An arginine on a helix, beside an exposed strand, marks the binding site on this target, a PDZ domain-containing protein from Acidipila sp. EB88. The starting design, a 94-residue minibinder, lays a short strand of its own along the target's.

Target sequence: MAEFFGVHTRGGLLVTVVNAGSPAANAGLAAGDVIVRASNRPVNSRSALAHAIRIGKGDAIPLAVLRDHREFILTLLPEKRKKF

Starting design: SSEEEEEEEEDEDLTIDEMERRVIRFLEDLMRGRPVPPPVFRMPESLMSPRALDIMRRYFRRFDEMRRRGASVEEVRRAAREMFRELREALRQQ

This is the structural model for those sequences.
């Protein structure tokens, strides 16, 4: 493969609402957070985030989130039924 | 049947006017109990400043509070317009 892919890192994804009991809530996301990376890859679209979740195959994925002028790593466990 | 124009522009930043229209539409639909798209919005790079991020965080907390208490669509629309007024002011001062 001779193709090089550019990385588009301008902006991020604003979290607008976090429903109780959702994977976002369990990860500690809050409304107003901005997701800038998922699995150490830039995300600036809903499709990029969905892709990162799909590639993770239901495993936990790290999200880099901007909040309070700081970047934090939060762990997202996508919605998946687990028996415990 | 036609292509979704909004999603076909993923590689271009929205103007603040376009973002305002999309955010207000999202909030109106949310308050009416209508289906809404996934709860993330693409952020233009111009709003990735500390001040703009602080403004948005304060207002989105307020929107969630308004949703829980059953505030009217008109109240949330007015608050959203307030947020964008502050965001525009922040952009002018930077």
């Amino acid at each position: 493969m001779a193709e090089f892919f550019g990385v588009h890192t301008r902006g991020g994804l604003l979290v607008t609402v976090v429903n109780a009991g959702s994977p976002a809530a369990n990860a500690g996301l809050a409304a107003g957070d901005v997701i800038v990376r998922a699995s150490n890859r830039p995300v600036n679209s809903r499709s990029a985030l969905a892709h990162a979740i799909r590639i993770g195959k239901g495993d936990a994925i790290p999200l880099a989130v901007l909040r309070d002028h700081r970047e934090f790593i939060l762990t997202l466990l996508p919605e998946k039924r687990k028996k415990f | 049947s036609s292509e979704e124009e909004e999603e076909e522009e993923e590689d271009e930043d929205l103007t603040i006017d376009e973002m305002e229209r999309r955010v207000i539409r999202f909030l109106e639909d949310l308050m009416r109990g209508r289906p809404v798209p996934p709860p993330v919005f693409r952020m233009p790079e111009s709003l990735m400043s500390p001040r703009a991020l602080d403004i948005m965080r304060r207002y989105f907390r307020r929107f969630d509070e308004m949703r829980r208490r059953g505030a009217s669509v008109e109240e949330v629309r007015r608050a959203a317009r307030e947020m964008f007024r502050e965001l525009r002011e922040a952009l002018r001062q930077q």

Every structure and every verdict on binding here is computed, not measured. Each design mutates the working design, the best so far, and is compared with it. Mutated residues are always the binder's, and the partners they touch are the target's.

## Design 1

What happens with proline in place of Glu7 and histidine in place of Phe60? Both are helical; Glu7 has no steady partner, while Phe60 covers Leu14, Thr16 and Ala31.

Prediction: The design ranks worse. His60 retains only Ala31. Lost nonpolar contact may matter, but so may proline's tendency to disrupt helices.

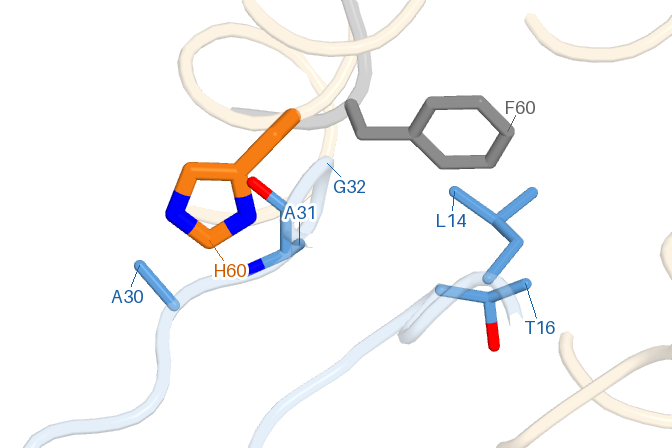
Histidine in place of Phe60 near target Leu14, Thr16 and Ala31, with the old side chain gray, the new orange and the target blue. These views use one predicted model apiece and draw its polar contacts as dashes; the discussion ignores those that don't recur across predictions.

## Design 2

What about threonine in place of Asp11, asparagine in place of Pro39 and phenylalanine in place of Val40? Helical Asp11 is unengaged. Pro39, in a loop, hydrogen-bonds to Thr16 and touches Val17; strand residue Val40 meets Leu13, Val15 and Arg46.

Prediction: The ranking holds level. Asn39 keeps the backbone bonds, and Phe40 adds Ile35 and Leu49, suggesting room for a larger nonpolar group.

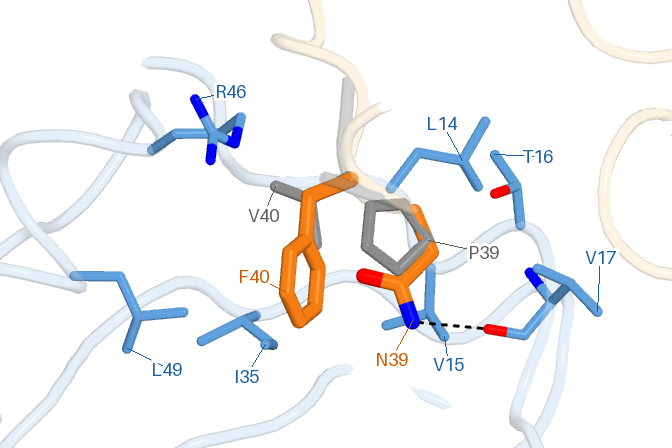
Phe40 and Asn39 with target Val15, Thr16, Ile35 and Leu49.

## Design 3

Does anything change with histidine in place of Pro39, the partner of Thr16, and lysine in place of helical Arg57, which salt-bridges to Asp68?

Prediction: Predicted affinity is essentially unchanged. Lysine preserves the bridge, and His39 keeps the backbone bonds to Thr16.

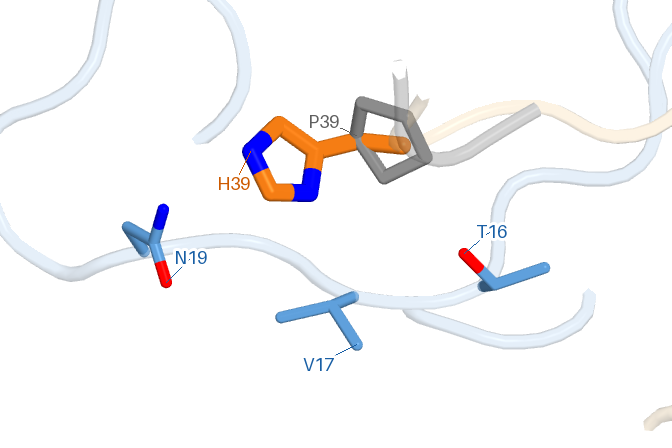
His39 beside target Thr16, Val17 and Asn19.

## Design 4

Can the binder take phenylalanine in place of Val40, against Leu13 and Val15, together with threonine in place of Phe60, over Leu14?

Prediction: It ranks about the same. Thr60 leaves Leu14 and Thr16 but hydrogen-bonds to Gly32's backbone. That bond, Phe40's wider reach and binder Met56 settling onto Leu14 may compensate.

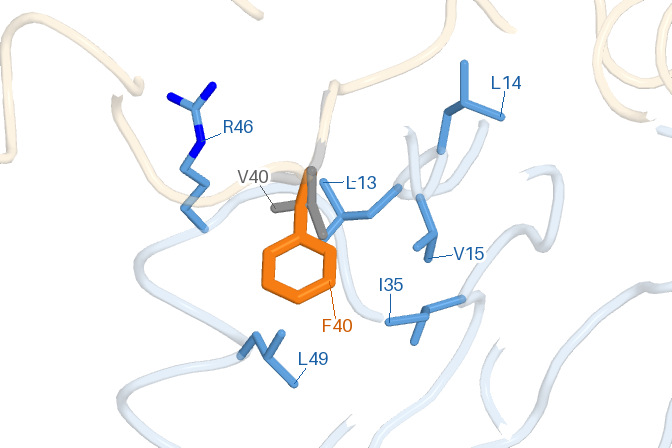
Phe40 among target Leu13, Val15, Ile35 and Leu49.

## Design 5

What follows from valine in place of Phe26 and lysine in place of Arg67, both helical? Phe26 rests against Thr16; Arg67 grazes Val17 and Asn19.

Prediction: Neither design comes out ahead. Val26 only brushes the target and Lys67 lets go, while binder Glu10 gains a possibly offsetting salt bridge to Arg46.

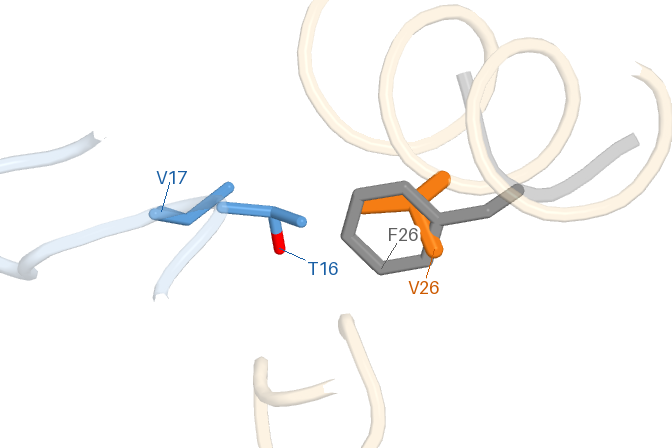
Val26 near target Thr16 and Val17.

## Design 6

How does the binder fare with serine in place of Glu10, glutamate in place of Pro38 and histidine in place of Met43? Helical Glu10 hydrogen-bonds to Ser47. In the loops, Pro38 touches Arg46, and Met43 bonds to Gly12's backbone while contacting Leu14 and Val34.

Prediction: It ranks far lower. Glu38 salt-bridges to Arg46, but the binder moves, losing its backbone bonds to Gly12 and Thr16. His43, now against Val7, may suit methionine's nonpolar spot poorly.

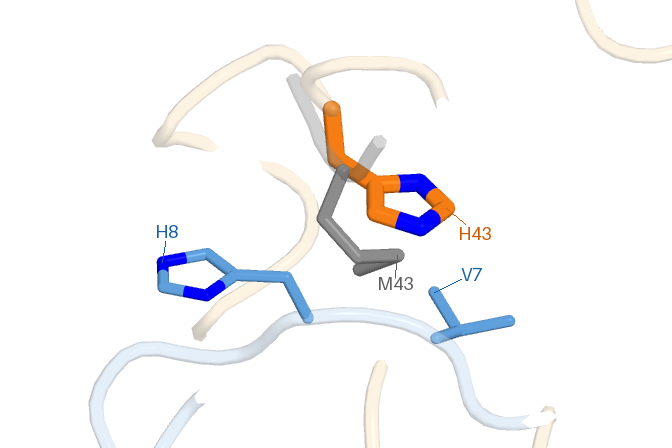
His43 near target Val7 and His8, with the old binder superimposed.

## Design 7

What of lysine in place of the unengaged Glu7 and glycine in place of Arg67, which skims Val17 and Asn19?

Prediction: Predicted affinity decreases. Neither new residue holds the target, so contacts explain little; charge reversal or a helix loosened by glycine might contribute.

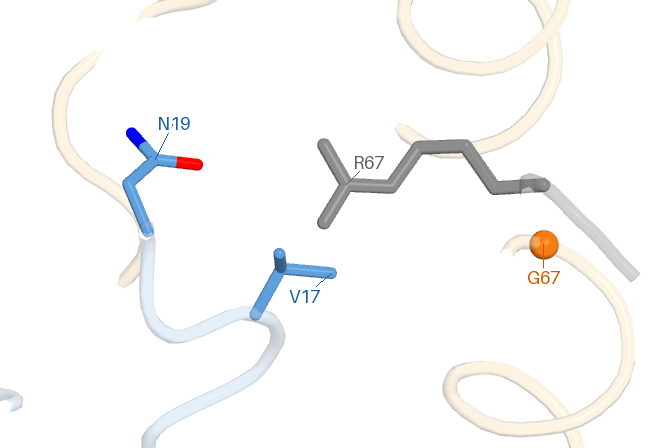
Gly67 near target Val17 and Asn19.

## Design 8

What comes of lysine in place of Glu10, which bonds to Ser47, and alanine in place of Pro39, beside Thr16 and Val17?

Prediction: The two designs rank alike. Ala39 preserves proline's contacts, and the lost Ser47 bond appears dispensable.

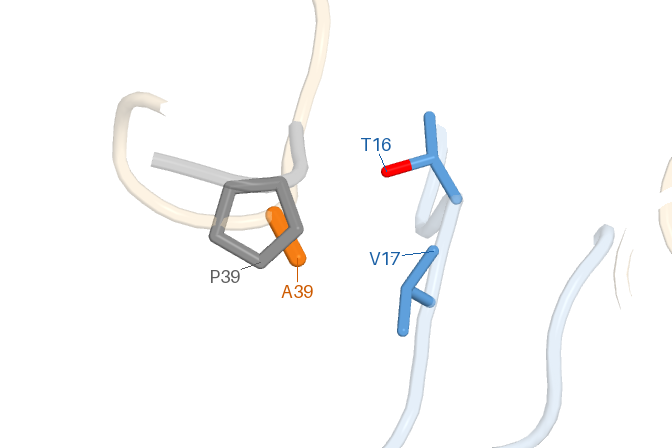
Ala39 beside target Thr16 and Val17.

## Design 9

What happens with alanine in place of Pro37, leucine in place of Phe41 and tyrosine in place of Met43? Loop residue Pro37 grazes Arg46, strand residue Phe41 pairs with Leu14's backbone and touches Thr16, and Met43 contacts Gly12, Leu14 and Val34.

Prediction: The design comes out far behind, with no reliable placement on the target. A second ring at 43 suggests crowding, though the other mutations could be responsible.

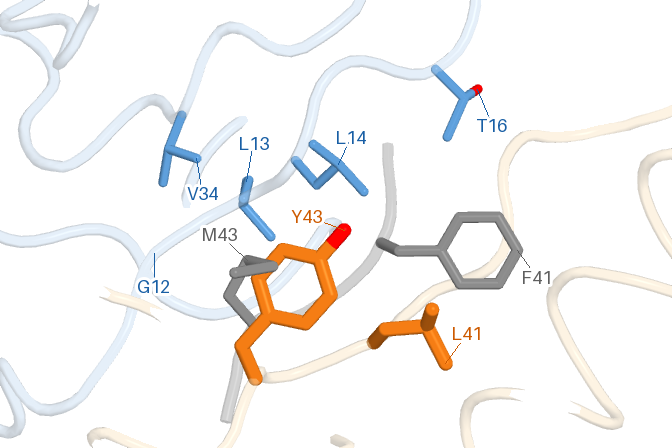
Tyr43 and Leu41 overlaid on the earlier complex, near target Gly12, Leu14 and Val34.

## Design 10

And lysine in place of Glu7, alanine in place of Met19 and serine in place of Phe26? Glu7 is unengaged, helical Met19 brushes Leu14, and Phe26 meets Thr16.

Prediction: It is predicted to bind worse. Ala19 loses contact and Ser26 hardly reaches Thr16. Shrinking both may weaken the binder's core, although every design mutating Glu7 so far also falls behind.

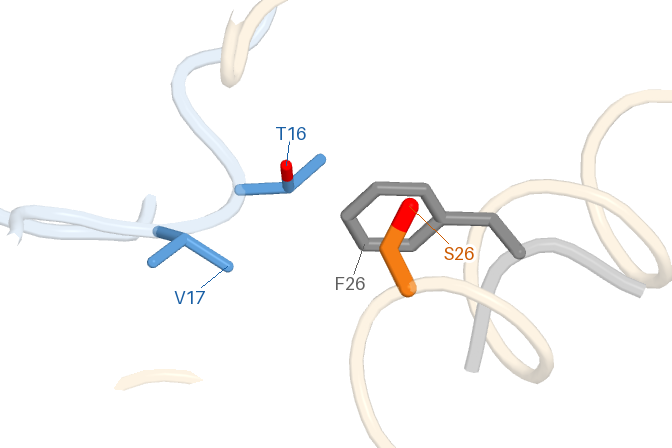
Ser26 near target Thr16 and Val17.

## Design 11

What about phenylalanine in place of Met19, threonine in place of Pro38 and lysine in place of Phe41? The old residues graze Leu14, touch Arg46 and lie against Thr16, respectively.

Prediction: It ranks far higher and becomes the working design. The new residues keep their predecessors' contacts, including the backbone pairing with Leu14. Binder Glu10 and Arg67 gain hydrogen bonds to Ser45 and Asn19, hinting at better seating, but no single mutation can be credited.

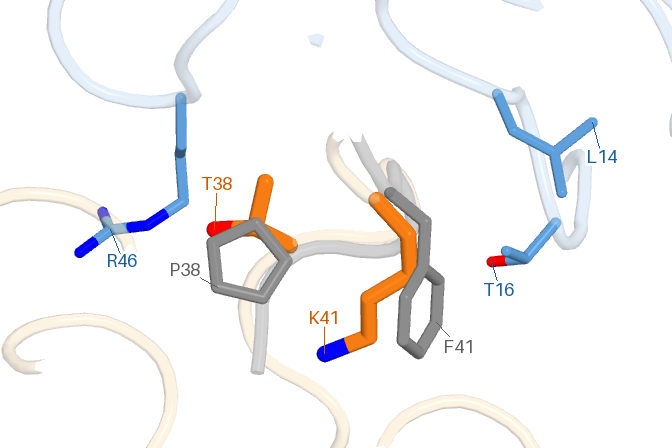
Lys41 and Thr38 with target Leu14, Thr16 and Arg46.

## Design 12

What follows from glycine in place of Glu9, a helical residue without steady partners, and valine in place of Met43, which contacts Gly12, Leu14 and Val34?

Prediction: Predicted affinity increases, and both mutations join the working design. Val43 gives up Val34 but keeps Leu14 and the Gly12 bond. Valine favors extended backbones and may steady the strand's end, though Gly9 could contribute.

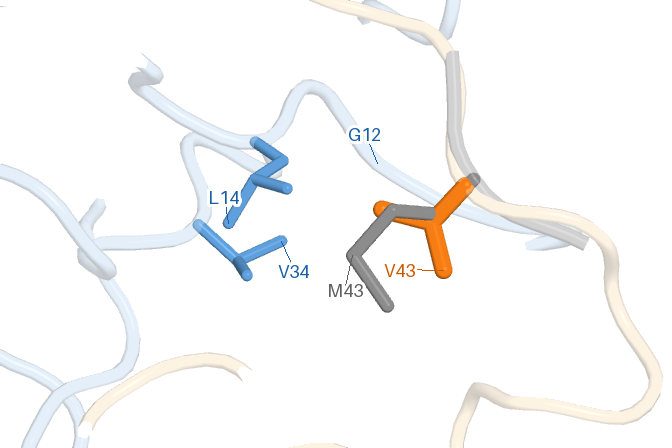
Val43 with target Gly12, Leu14 and Val34.

## Design 13

How does the loop take methionine in place of the unengaged Val36 and threonine in place of Pro39, which touches Thr16, Val17 and now Phe84?

Prediction: The design ranks lower. New backbone bonds join Met36 to Asn19 and Thr39 to Val17, but binder Thr38 stops resting against Arg46, a loss that may outweigh them.

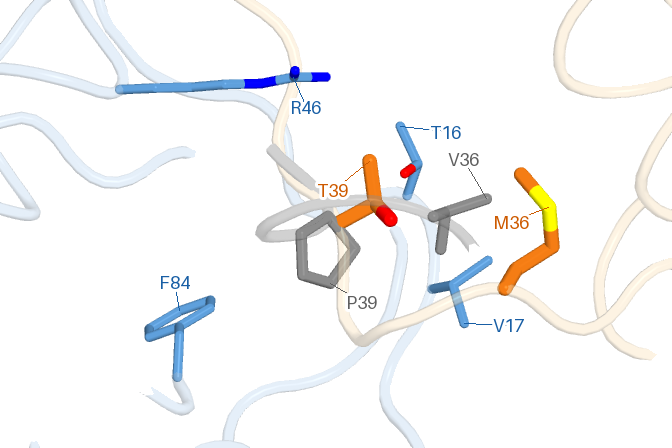
Thr39 and Met36 with target Thr16, Val17, Arg46 and Phe84.

## Design 14

What of serine in place of Asp11, tryptophan in place of Thr38 and threonine in place of Arg42? Asp11 is unengaged, Thr38 meets Arg46 and Phe84, and strand residue Arg42 touches Asn44.

Prediction: It comes out behind. The binder relocates, bringing Trp38 to Phe5 and Val7 and Thr42 to His8. Tryptophan may be too bulky for the spot beside Arg46.

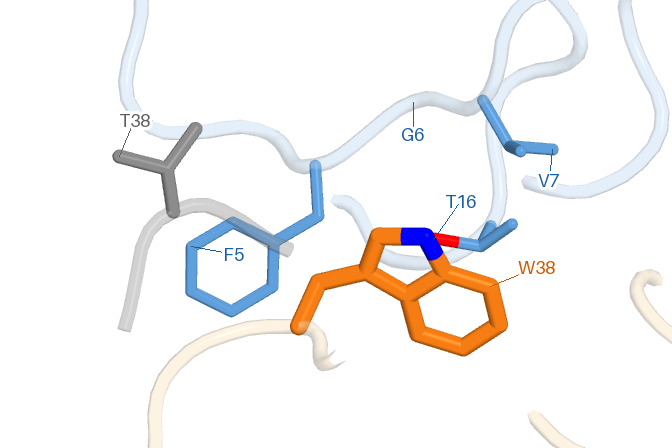
Trp38 near target Phe5, Val7 and Thr16, with the old binder superimposed.

## Design 15

What if valine in place of Phe26, Thr16's neighbor, accompanies methionine in place of the free Val36 and threonine in place of Pro39, by Val17?

Prediction: The ranking stays level. Val26 is the only difference from design 13, so it apparently offsets that setback, perhaps by making room: Met36 and Thr39 now both lie against Val17.

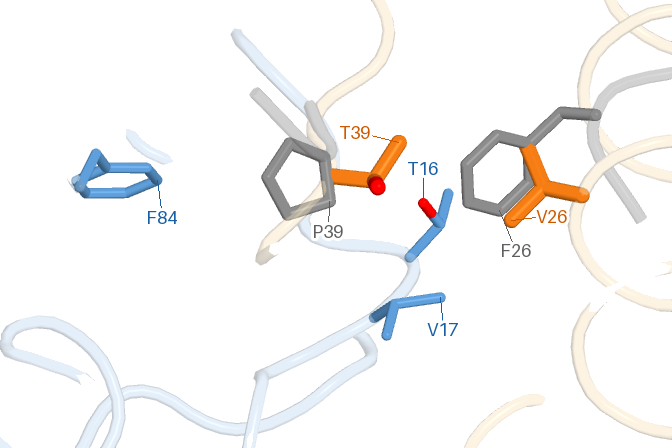
Thr39 and Val26 with target Thr16, Val17 and Phe84.

## Design 16

What happens with lysine in place of Pro37, now without steady partners, and tyrosine in place of helical Asp64, which touches Ala31?

Prediction: Predicted affinity decreases sharply. Tyr64 still meets Ala31, but the binder's strand switches to pairing with His8. Added bulk or a less rigid loop could be the cause.

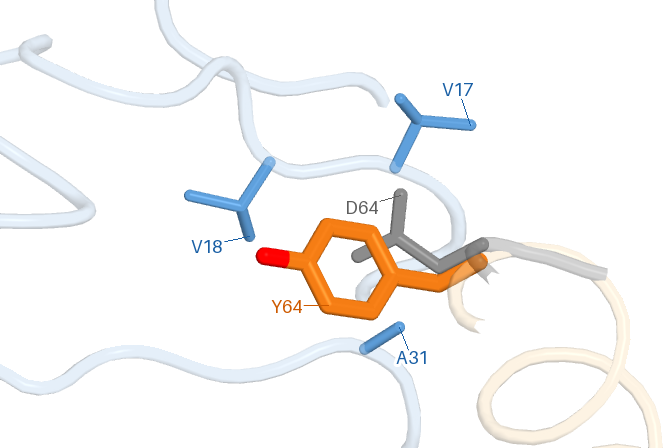
Tyr64 near target Val17, Val18 and Ala31.

## Design 17

What about leucine in place of Glu6, leucine in place of Met48 and serine in place of Phe60? Helical Glu6 is unengaged, loop residue Met48 touches Gly11 and Val34, and Phe60 covers Leu14, Thr16 and Ala31.

Prediction: It ranks far worse. Leu6 grazes Ser47, Leu48 loses Val34, and Ser60 keeps only Ala31. The combined loss of nonpolar contact is a plausible reason.

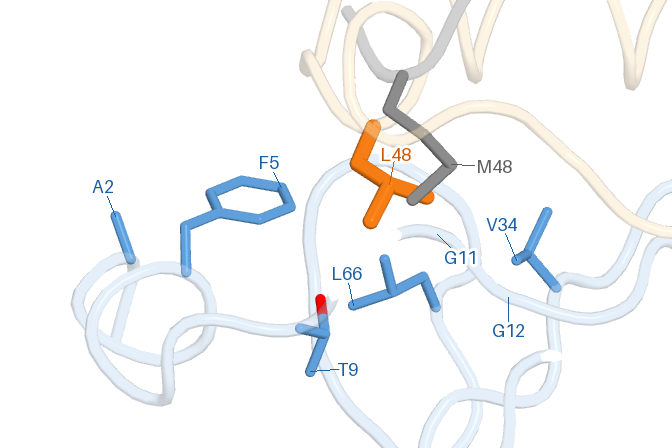
Leu48 near target Gly11, Val34 and Leu66.

## What the target wants

Design 12 is the best overall, carrying Gly9, Phe19, Thr38, Lys41 and Val43. It ranks far above the start, with a confidently predicted interface.

Final design: SSEEEEEEGEDEDLTIDEFERRVIRFLEDLMRGRPVPTPVKRVPESLMSPRALDIMRRYFRRFDEMRRRGASVEEVRRAAREMFRELREALRQQ

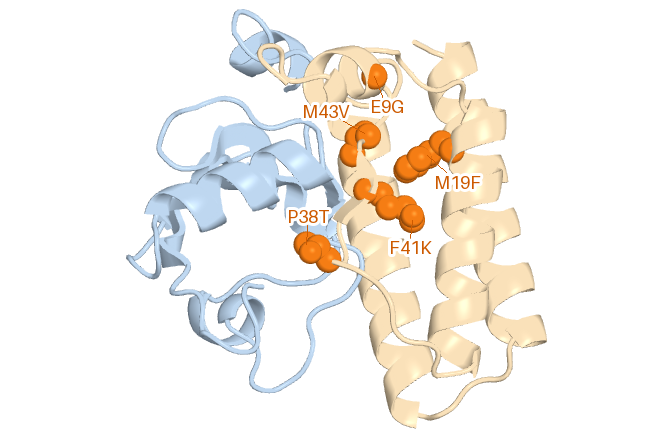
The final complex, target pale blue and binder pale orange, with changed side chains as orange spheres.

The predictions favor backbone pairing of binder positions 39, 41 and 43 with target Thr16, Leu14 and Gly12. Position 39 tolerates several side chains, and 41 accommodates lysine. Position 40 suits valine or phenylalanine against target Leu13 and Val15, while 43 does best with compact, nonpolar valine.

Around the strand, they favor threonine at 38 beside target Arg46, a positive charge at 57 for target Asp68, methionine at 48 against target Val34, and phenylalanine at 60 over target Leu14, though threonine passes there alongside Phe40.

They argue against rings at 43, tryptophan at 38, tyrosine at 64, serine at 26 or 60, and replacing binder Glu7 or Pro37. These cautions are tentative, since each of those mutations comes with others.